Researcher: One target glutamate sits ringed by side chains from both antibody chains. It belongs to the molybdopterin synthase sulfur carrier subunit of a Chloroflexota bacterium.

The target is: MSVSIYIPSPFRTITGSKDYISAVGNTVEDILDSIEEQYPGFSHLVFDEQHKLPGHINIYLNNQEIHEIEGLQTKVRSGDQLAIIPALAGGTM

The starting Fv is: VH: QVQLQQPGAELVKPGASVKLSCKASGYDFTSRYINWVKQRPGQGLEWIGNILPLNGDTNYNERFKSKATLTVDTSSSTAYMQLSSLTSDDSAVYYCARKEYPDTAFAYWGQGTLVTVSA VL: EIVMTQAAPSVPVTPGESVSISCRSSKSLEVLGELNILYWFLQRPGQSPQLLIYRASNRFSGVPDRFSGSGSGTAFTLRISRVEAEDVGVYYCLQYLELPRTFGAGTKLELK

The two are predicted to dock like this:
Amino acid sequence: MSVSIYIPSPFRTITGSKDYISAVGNTVEDILDSIEEQYPGFSHLVFDEQHKLPGHINIYLNNQEIHEIEGLQTKVRSGDQLAIIPALAGGTM
Amino acid sequence: QVQLQQPGAELVKPGASVKLSCKASGYDFTSRYINWVKQRPGQGLEWIGNILPLNGDTNYNERFKSKATLTVDTSSSTAYMQLSSLTSDDSAVYYCARKEYPDTAFAYWGQGTLVTVSA
Amino acid sequence: EIVMTQAAPSVPVTPGESVSISCRSSKSLEVLGELNILYWFLQRPGQSPQLLIYRASNRFSGVPDRFSGSGSGTAFTLRISRVEAEDVGVYYCLQYLELPRTFGAGTKLELK
Repeated sequence: MSVSIYIPSPFRTITGSKDYISAVGNTVEDILDSIEEQYPGFSHLVFDEQHKLPGHINIYLNNQEIHEIEGLQTKVRSGDQLAIIPALAGGTM
Repeated sequence: QVQLQQPGAELVKPGASVKLSCKASGYDFTSRYINWVKQRPGQGLEWIGNILPLNGDTNYNERFKSKATLTVDTSSSTAYMQLSSLTSDDSAVYYCARKEYPDTAFAYWGQGTLVTVSA
Repeated sequence: EIVMTQAAPSVPVTPGESVSISCRSSKSLEVLGELNILYWFLQRPGQSPQLLIYRASNRFSGVPDRFSGSGSGTAFTLRISRVEAEDVGVYYCLQYLELPRTFGAGTKLELK
């Protein structure tokens, strides 16, 4: 399944300044593996040492947070859109 | 549990071709790269390339691009590497391998296939 | 292509001693100012390689804590404290930063 992935500004040093990339996979985790193969070091930005999403990283599939679906095992379909969104540290947070 | 099964040995003649297999089990075969690694005695390990079974995308080490062809059969969960125009320099053990997590390297290895090129 | 150099083809060691195995890369393996795309493998006689250390310094699951990795940029070290007989084999470093992925030539650990 080919999906478009939004890359937040802090991560773009890994993706060569691209804000959108394409990757293939059957689940969100597979998509992230495909990105790592293309852009080594990417997984360090999105996984903790336990190979889980840290609390400050949100991933949305078609505007729905994957935590509300199946997490990293959430299935994707061709034409889906992922967005990787770091938690924003505003003055109130 | 993840397993990669390879035949133990192949005896082949110079100038011929051989097709090496790597049968995968215990995971979704289509979604993970299968890597191939060559090891000649005394020469260490050489990365040949990899293939993503889902769409057939390949990356080749340029040194092997005219020697090796990577393919998959998703119905049998098997990756293949064909080695062409064999010479004695192709005598080696050939491994298939894959990552466990995106941020690791080759955590799972086949047992390797010993290819012997002999007249 | 990134050339990986393990200068010592073999290292003799007495059981119980500590040893260090060096690996240098022809290009920095550092990304994000801190992360190094460098891996260590052990191949025991007659076996497939096994992953020991990922990203220069992280022990893979099940690897004893007497194995540790360090270094950054172009220079990396695998340290084995209190070497045991089961540690005999060939140690390889691997860079996964650029295509083609490349291994060092290996360093053989031999007991004396």

What surrounds that glutamate?

Modeller: Glu37 meets VH Tyr33, Asn50 and Lys99, along with VL Tyr96 and Arg101. Numbering is sequential along each chain, and residues without a VH or VL label are the target's. All structures and binding effects here come from computation rather than measurement.

Researcher: What happens with VH Tyr33 to Asn, VL Val31 to Lys and VL Leu35 to Asn?

Modeller: The tyrosine lies against Glu37, the valine against Ile14, and the leucine against Gly41 and His44. Predicted binding is reduced. VH Asn33 hardly reaches the target, and two neighbouring hydrogen bonds to Glu37 disappear. Uncovering that glutamate may be the cost, though the mutations cannot be separated.

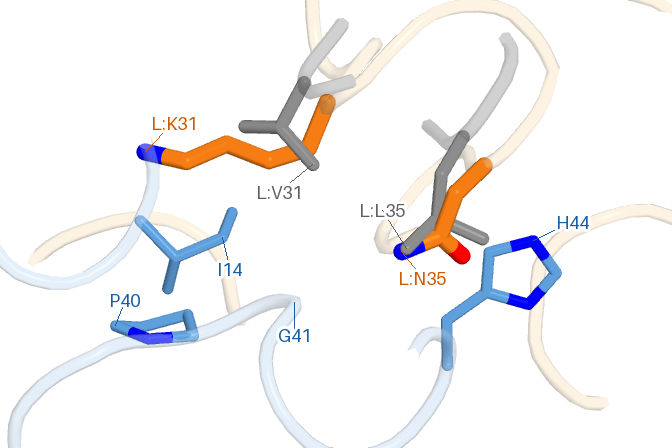
VL Val31 to Lys and Leu35 to Asn near Ile14, Pro40, Gly41 and His44, with old side chains gray, new ones orange and target residues blue. The close-ups each come from a single predicted structure, whose polar contacts are dashed; a bond that most other predictions lack is treated as absent in the text.

Researcher: And VH Ser31 to Gly, where the serine rests on Asp30?

Modeller: Predicted binding is essentially unchanged, so the starting design remains the current lead. Glycine only grazes Asn26 and Asp30, but gains elsewhere, including a salt bridge from VH Lys99 to Asp33, may compensate.

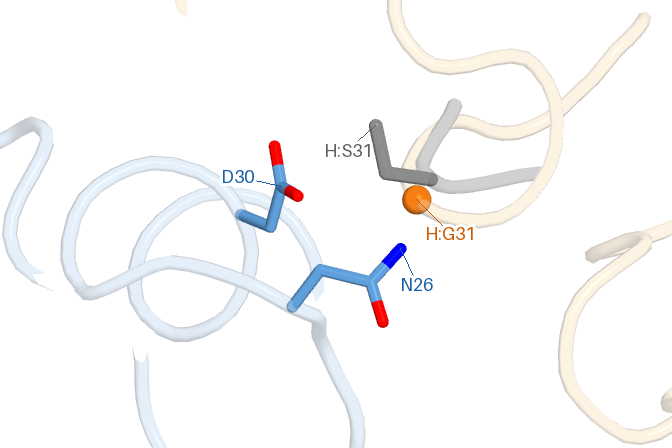
VH Ser31 to Gly, with Asn26 and Asp30.

Researcher: In CDR-H3, VH Pro102 touches Asp33 and Glu36. What about Pro102 to His?

Modeller: That leaves predicted binding about the same, and proline stays. Histidine hydrogen-bonds to Asp33 and also reaches Ser43 and Phe47, so there seems to be room here, without an evident reward for filling it.

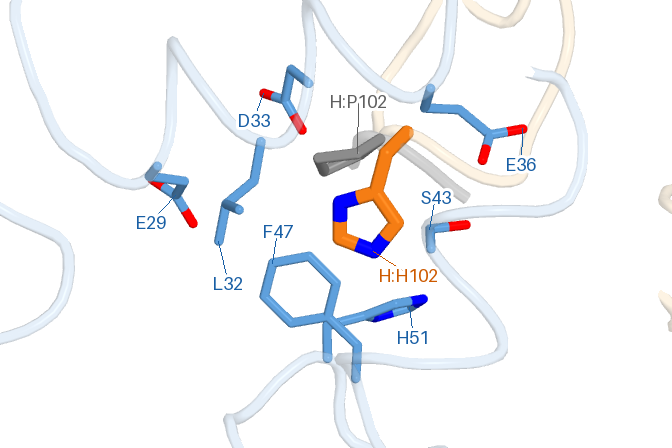
VH Pro102 to His among Asp33, Glu36, Ser43 and Phe47.

Researcher: How about VH Leu54 to Met, VL Arg55 to Tyr and VL Arg101 to Glu?

Modeller: The leucine covers Val24 through Asn26, VL Arg55 brushes His44, and VL Arg101 holds Glu37 by both side chain and backbone. Predicted binding is greatly reduced, and no reliable complex emerges. Turning a salt bridge into repulsion is the likeliest cause, although it is not isolated.

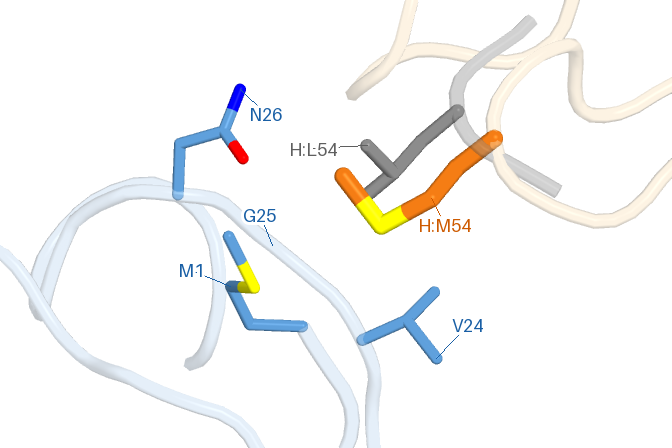
VH Leu54 to Met beside Met1, Val24, Gly25 and Asn26.

Researcher: What does VL Val31 to Tyr do, at the contact with Ile14?

Modeller: It sharply reduces predicted binding. The ring reaches Ile14, Gly41 and Leu45, but its CDR-L1 neighbours VL Leu32, Leu35 and Ile37 each lose a contact. Its bulk probably displaces the loop from this nonpolar patch.

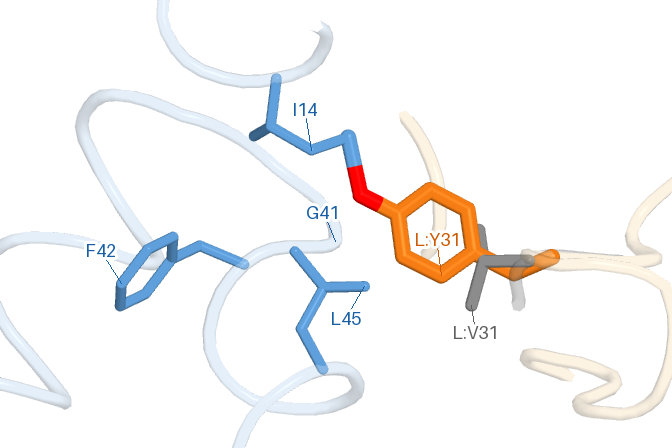
VL Val31 to Tyr near Ile14, Gly41 and Leu45, with the old binder laid onto the new pose.

Researcher: And VH Asn55 to Ser, VH Tyr101 to Glu and VL Leu97 to Phe?

Modeller: The originals touch Val24, His51 and, faintly, Pro40, respectively. This variant has reduced predicted binding. Those contacts persist, and the glutamate adds a hydrogen bond to His51, while VL Leu35 leaves Gly41. The contacts explain little, though added negative charge may suit this acidic surface poorly.

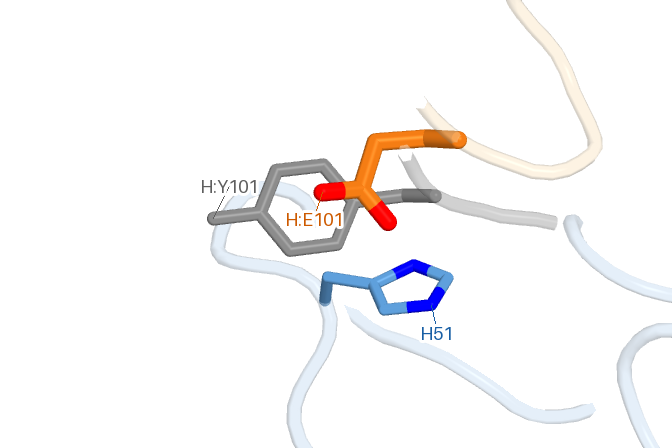
VH Tyr101 to Glu beside His51.

Researcher: VH Asn50 hydrogen-bonds to Glu37. What follows from Asn50 to Asp?

Modeller: Predicted binding is reduced. The shape is nearly identical, but a hydrogen-bond donor becomes a negative charge next to Glu37, and VL Arg101 loses its bond to that residue's backbone. Repulsion is the likely reason.

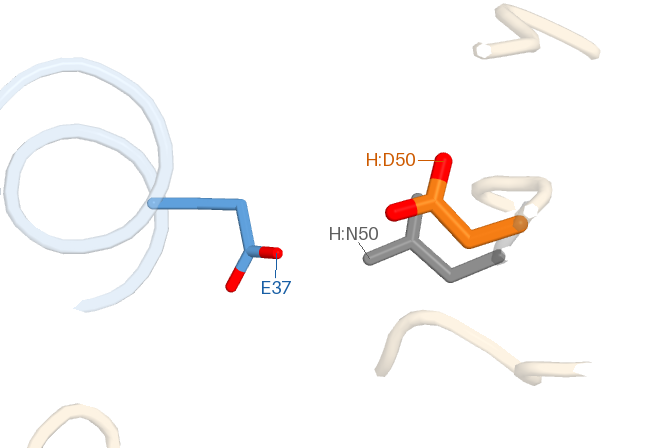
VH Asn50 to Asp beside Glu37.

Researcher: What about VH Ser31 to Pro, VL Leu35 to Glu and VL Ile37 to Val?

Modeller: The serine meets Asp30, the leucine Gly41 and His44, and the isoleucine Pro40. Together the mutations reduce predicted binding. Proline touches Asn26 and Asp30, both VL replacements touch only His44, and VL Arg101 loses its backbone bond to Glu37. That loss or the extra acid could be responsible.

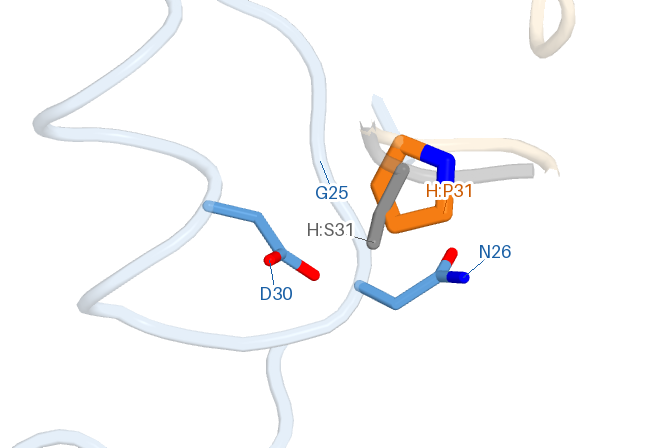
VH Ser31 to Pro, with Gly25, Asn26 and Asp30.

Researcher: And VH Leu54 to Phe, over Val24, Gly25 and Asn26?

Modeller: There is no appreciable change in predicted binding, so leucine stays. The ring keeps those contacts and adds Met1, suggesting that this patch tolerates a larger hydrophobic group without needing one.

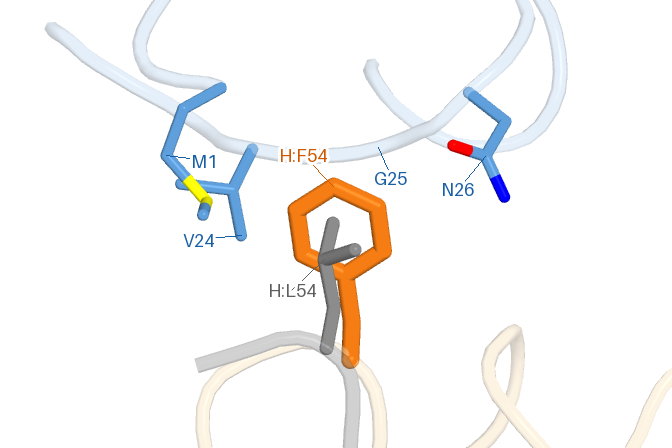
VH Leu54 to Phe against Met1, Val24, Gly25 and Asn26.

Researcher: VL Tyr96 lies against Glu37 and hydrogen-bonds to it. How does Tyr96 to Pro fare?

Modeller: Predicted binding is reduced. Proline merely skims Pro40, and CDR-L1 loses contacts with Pro40 and Gly41. The position probably needs a long side chain with a polar partner for the target's acids.

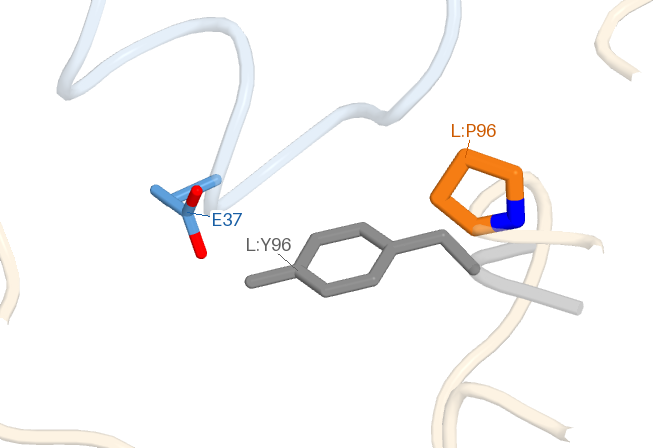
VL Tyr96 to Pro beside Glu37.

Researcher: What about VH Asp28 to Thr, VL Leu35 to Thr and VL Tyr96 to Arg?

Modeller: The aspartate sits near Asp30, the leucine on Gly41 and His44, and the tyrosine on Glu37. Predicted binding is improved, making this the current lead. VH Thr28 removes a like-charge pairing, VL Thr35 keeps His44, and VL Arg96 forms a salt bridge with Glu36. VH Lys99 also pairs with Asp33. Better charge matching plausibly helps, though no single mutation can take the credit.

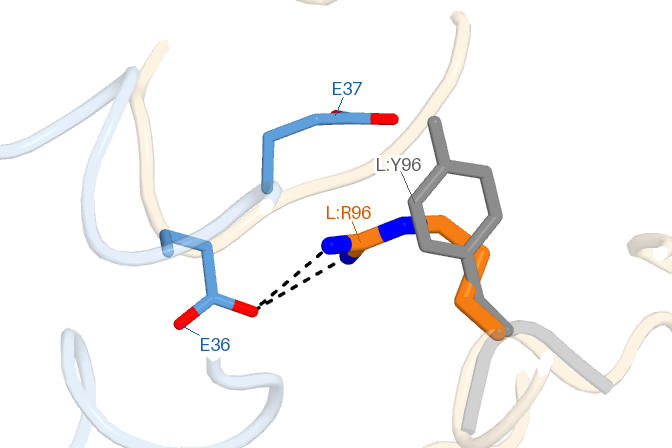
VL Tyr96 to Arg, with Glu36 and Glu37.

Researcher: And VL Pro100 to Gln, where the proline has no lasting target contact?

Modeller: Predicted binding improves, and the mutation is carried forward. Glutamine makes no steady contact either, but VL Arg96 trades Glu36 for packing and a backbone hydrogen bond at Glu37. VL Arg55 settles on His44 while VL Ile37 leaves Pro40. The effect looks indirect, perhaps through a less constrained CDR-L3.

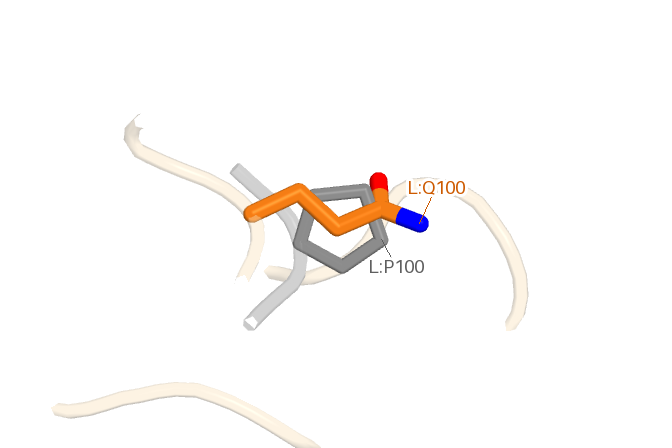
VL Pro100 to Gln, with no target residue close enough to draw.

Researcher: How about VH Thr30 to Leu, VL Glu34 to Thr and VL Ile37 to Tyr?

Modeller: In the current lead, the threonine hydrogen-bonds to Asn26 and the glutamate to His44, while the isoleucine grazes Gly41. Predicted binding is strongly reduced. VL Thr34 still bonds to His44, and the tyrosine bonds to Glu36, Ser43 and the Gly41 backbone. However, VH Leu30 cannot keep the Asn26 bond, and packing is lost at Ile14, Asp33 and Glu37. Those losses may outweigh the new bonds.

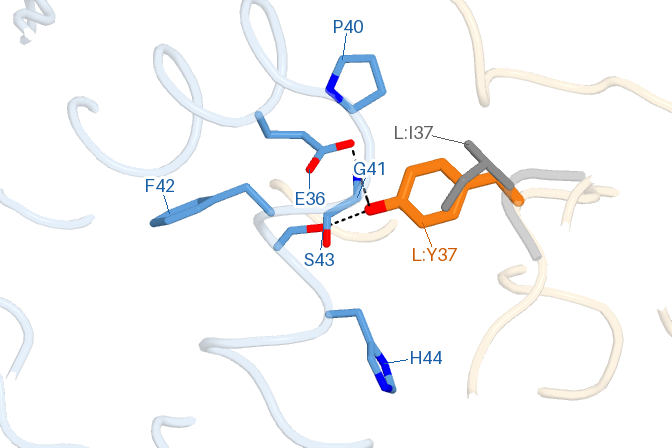
VL Ile37 to Tyr among Glu36, Pro40, Gly41 and Ser43.

Researcher: What comes of VH Pro102 to Asp, VL Leu32 to Val and VL Leu97 to Glu?

Modeller: The proline now rests on Glu29, Asp33 and Phe47, VL Leu32 covers Ile14 and Leu45, and VL Leu97 brushes Pro40. The reduction in predicted binding is large. Valine keeps its patch, but aspartate exchanges the proline's packing for a bond to His51. VH Asp103 loses its own His51 bond and ends up near Glu36, and VH Arg32 loses its bridge to Glu29. Adding acids against an acidic face probably contributes.

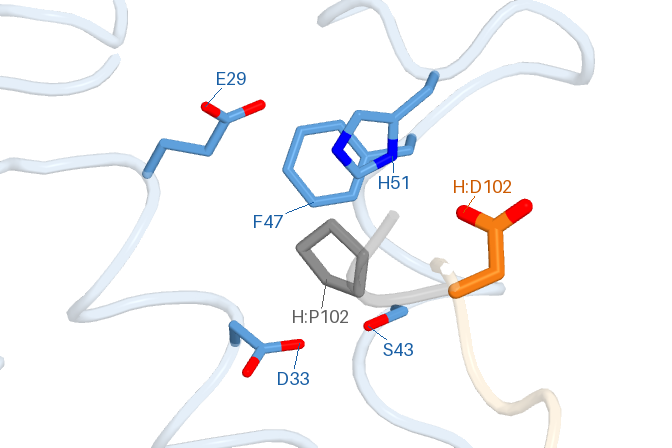
VH Pro102 to Asp, with Glu29, Asp33, Phe47 and His51.

Researcher: And VH Pro102 to Leu, VL Thr35 to Val and VL Tyr54 to Phe?

Modeller: The proline packs as before, the threonine hydrogen-bonds to His44, and the framework tyrosine touches His51. Predicted binding is reduced. Leucine packs broadly, but valine cannot hydrogen-bond to His44, and the bonds from VH Asp103 to His51 and VL Arg96 to the Glu37 backbone vanish. Extra nonpolar contact apparently fails to replace them.

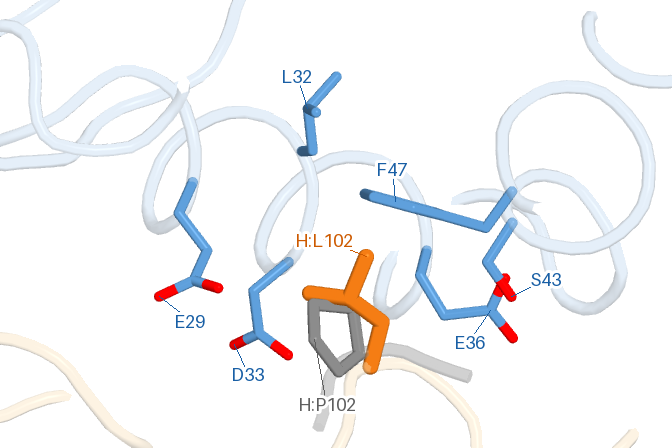
VH Pro102 to Leu among the target's Leu32, Asp33, Glu36, Ser43 and Phe47.

Researcher: What about VH Ala105 to Gln, VL Ile37 to Asn and VL Asn58 to Trp?

Modeller: The alanine has no stable contact, while the other two only skim Gly41 and Glu49, respectively. Predicted binding is improved, and all three are kept. VL Asn37 meets His44, VL Trp58 lies across Asp48 and Glu49, and VH Gln105 still lacks a steady partner. New hydrogen bonds join VH Asn59 to Glu37 and VL Arg55 to the His44 backbone. Wider coverage of this target loop may explain the gain, but individual contributions are unresolved.

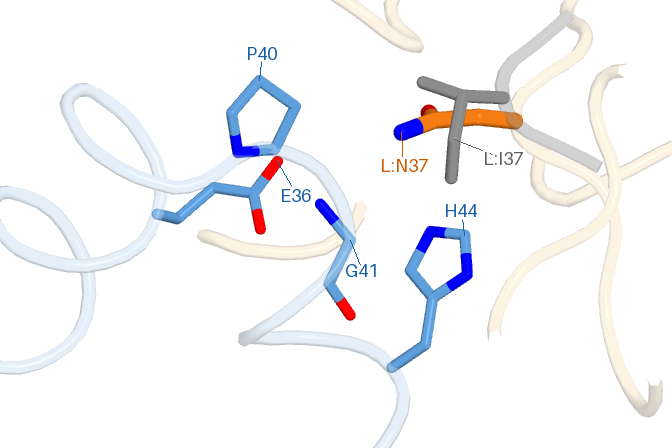
VL Ile37 to Asn, with Glu36, Pro40, Gly41 and His44.

Researcher: Which design comes out best overall?

Modeller: That variant, with a confidently modelled interface and predicted binding greatly improved over the start. In VH it carries Asp28 to Thr and Ala105 to Gln. In VL it carries Leu35 to Thr, Ile37 to Asn, Asn58 to Trp, Tyr96 to Arg and Pro100 to Gln.

Its sequence is: VH: QVQLQQPGAELVKPGASVKLSCKASGYTFTSRYINWVKQRPGQGLEWIGNILPLNGDTNYNERFKSKATLTVDTSSSTAYMQLSSLTSDDSAVYYCARKEYPDTQFAYWGQGTLVTVSA VL: EIVMTQAAPSVPVTPGESVSISCRSSKSLEVLGETNNLYWFLQRPGQSPQLLIYRASWRFSGVPDRFSGSGSGTAFTLRISRVEAEDVGVYYCLQRLELQRTFGAGTKLELK

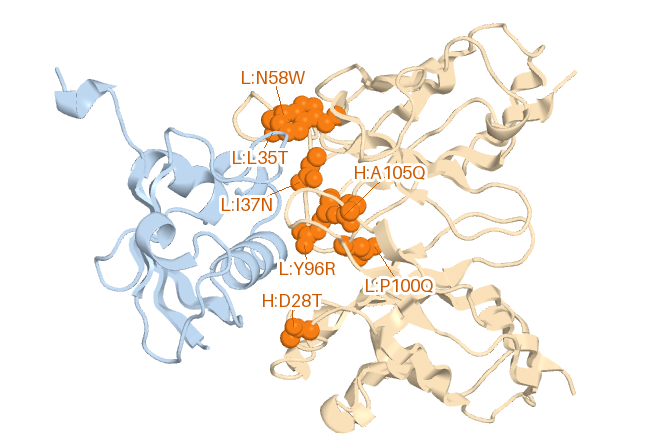
The whole final complex, target pale blue and binder pale orange, with side chains that differ from the start as orange spheres.

Researcher: So what does this target want from a binder?

Modeller: The predictions favor positive charges and hydrogen-bond donors around Glu37: VL Arg96 and Arg101 and VH Asn50 and Asn59, with VH Tyr33 as aromatic cover. VH Arg32 and Lys99 answer Glu29, Asp30 and Asp33.

They also favor small polar residues, with VH Thr30 and Ser31 at Asn26, and VL Thr35 and Asn37 at His44. His51 takes hydrogen bonds from VL Tyr54 and VH Asp103. Packing comes from VH Leu54 on Val24, VH Pro102 on Phe47, VL Leu32 on Ile14 and Leu45, and VL Trp58 on Asp48 and Glu49.

They argue against new acids near the target's carboxylates, a bulky ring at VL position 31, and trading hydrogen bonds for nonpolar bulk. More contacts alone do not reliably improve predicted binding.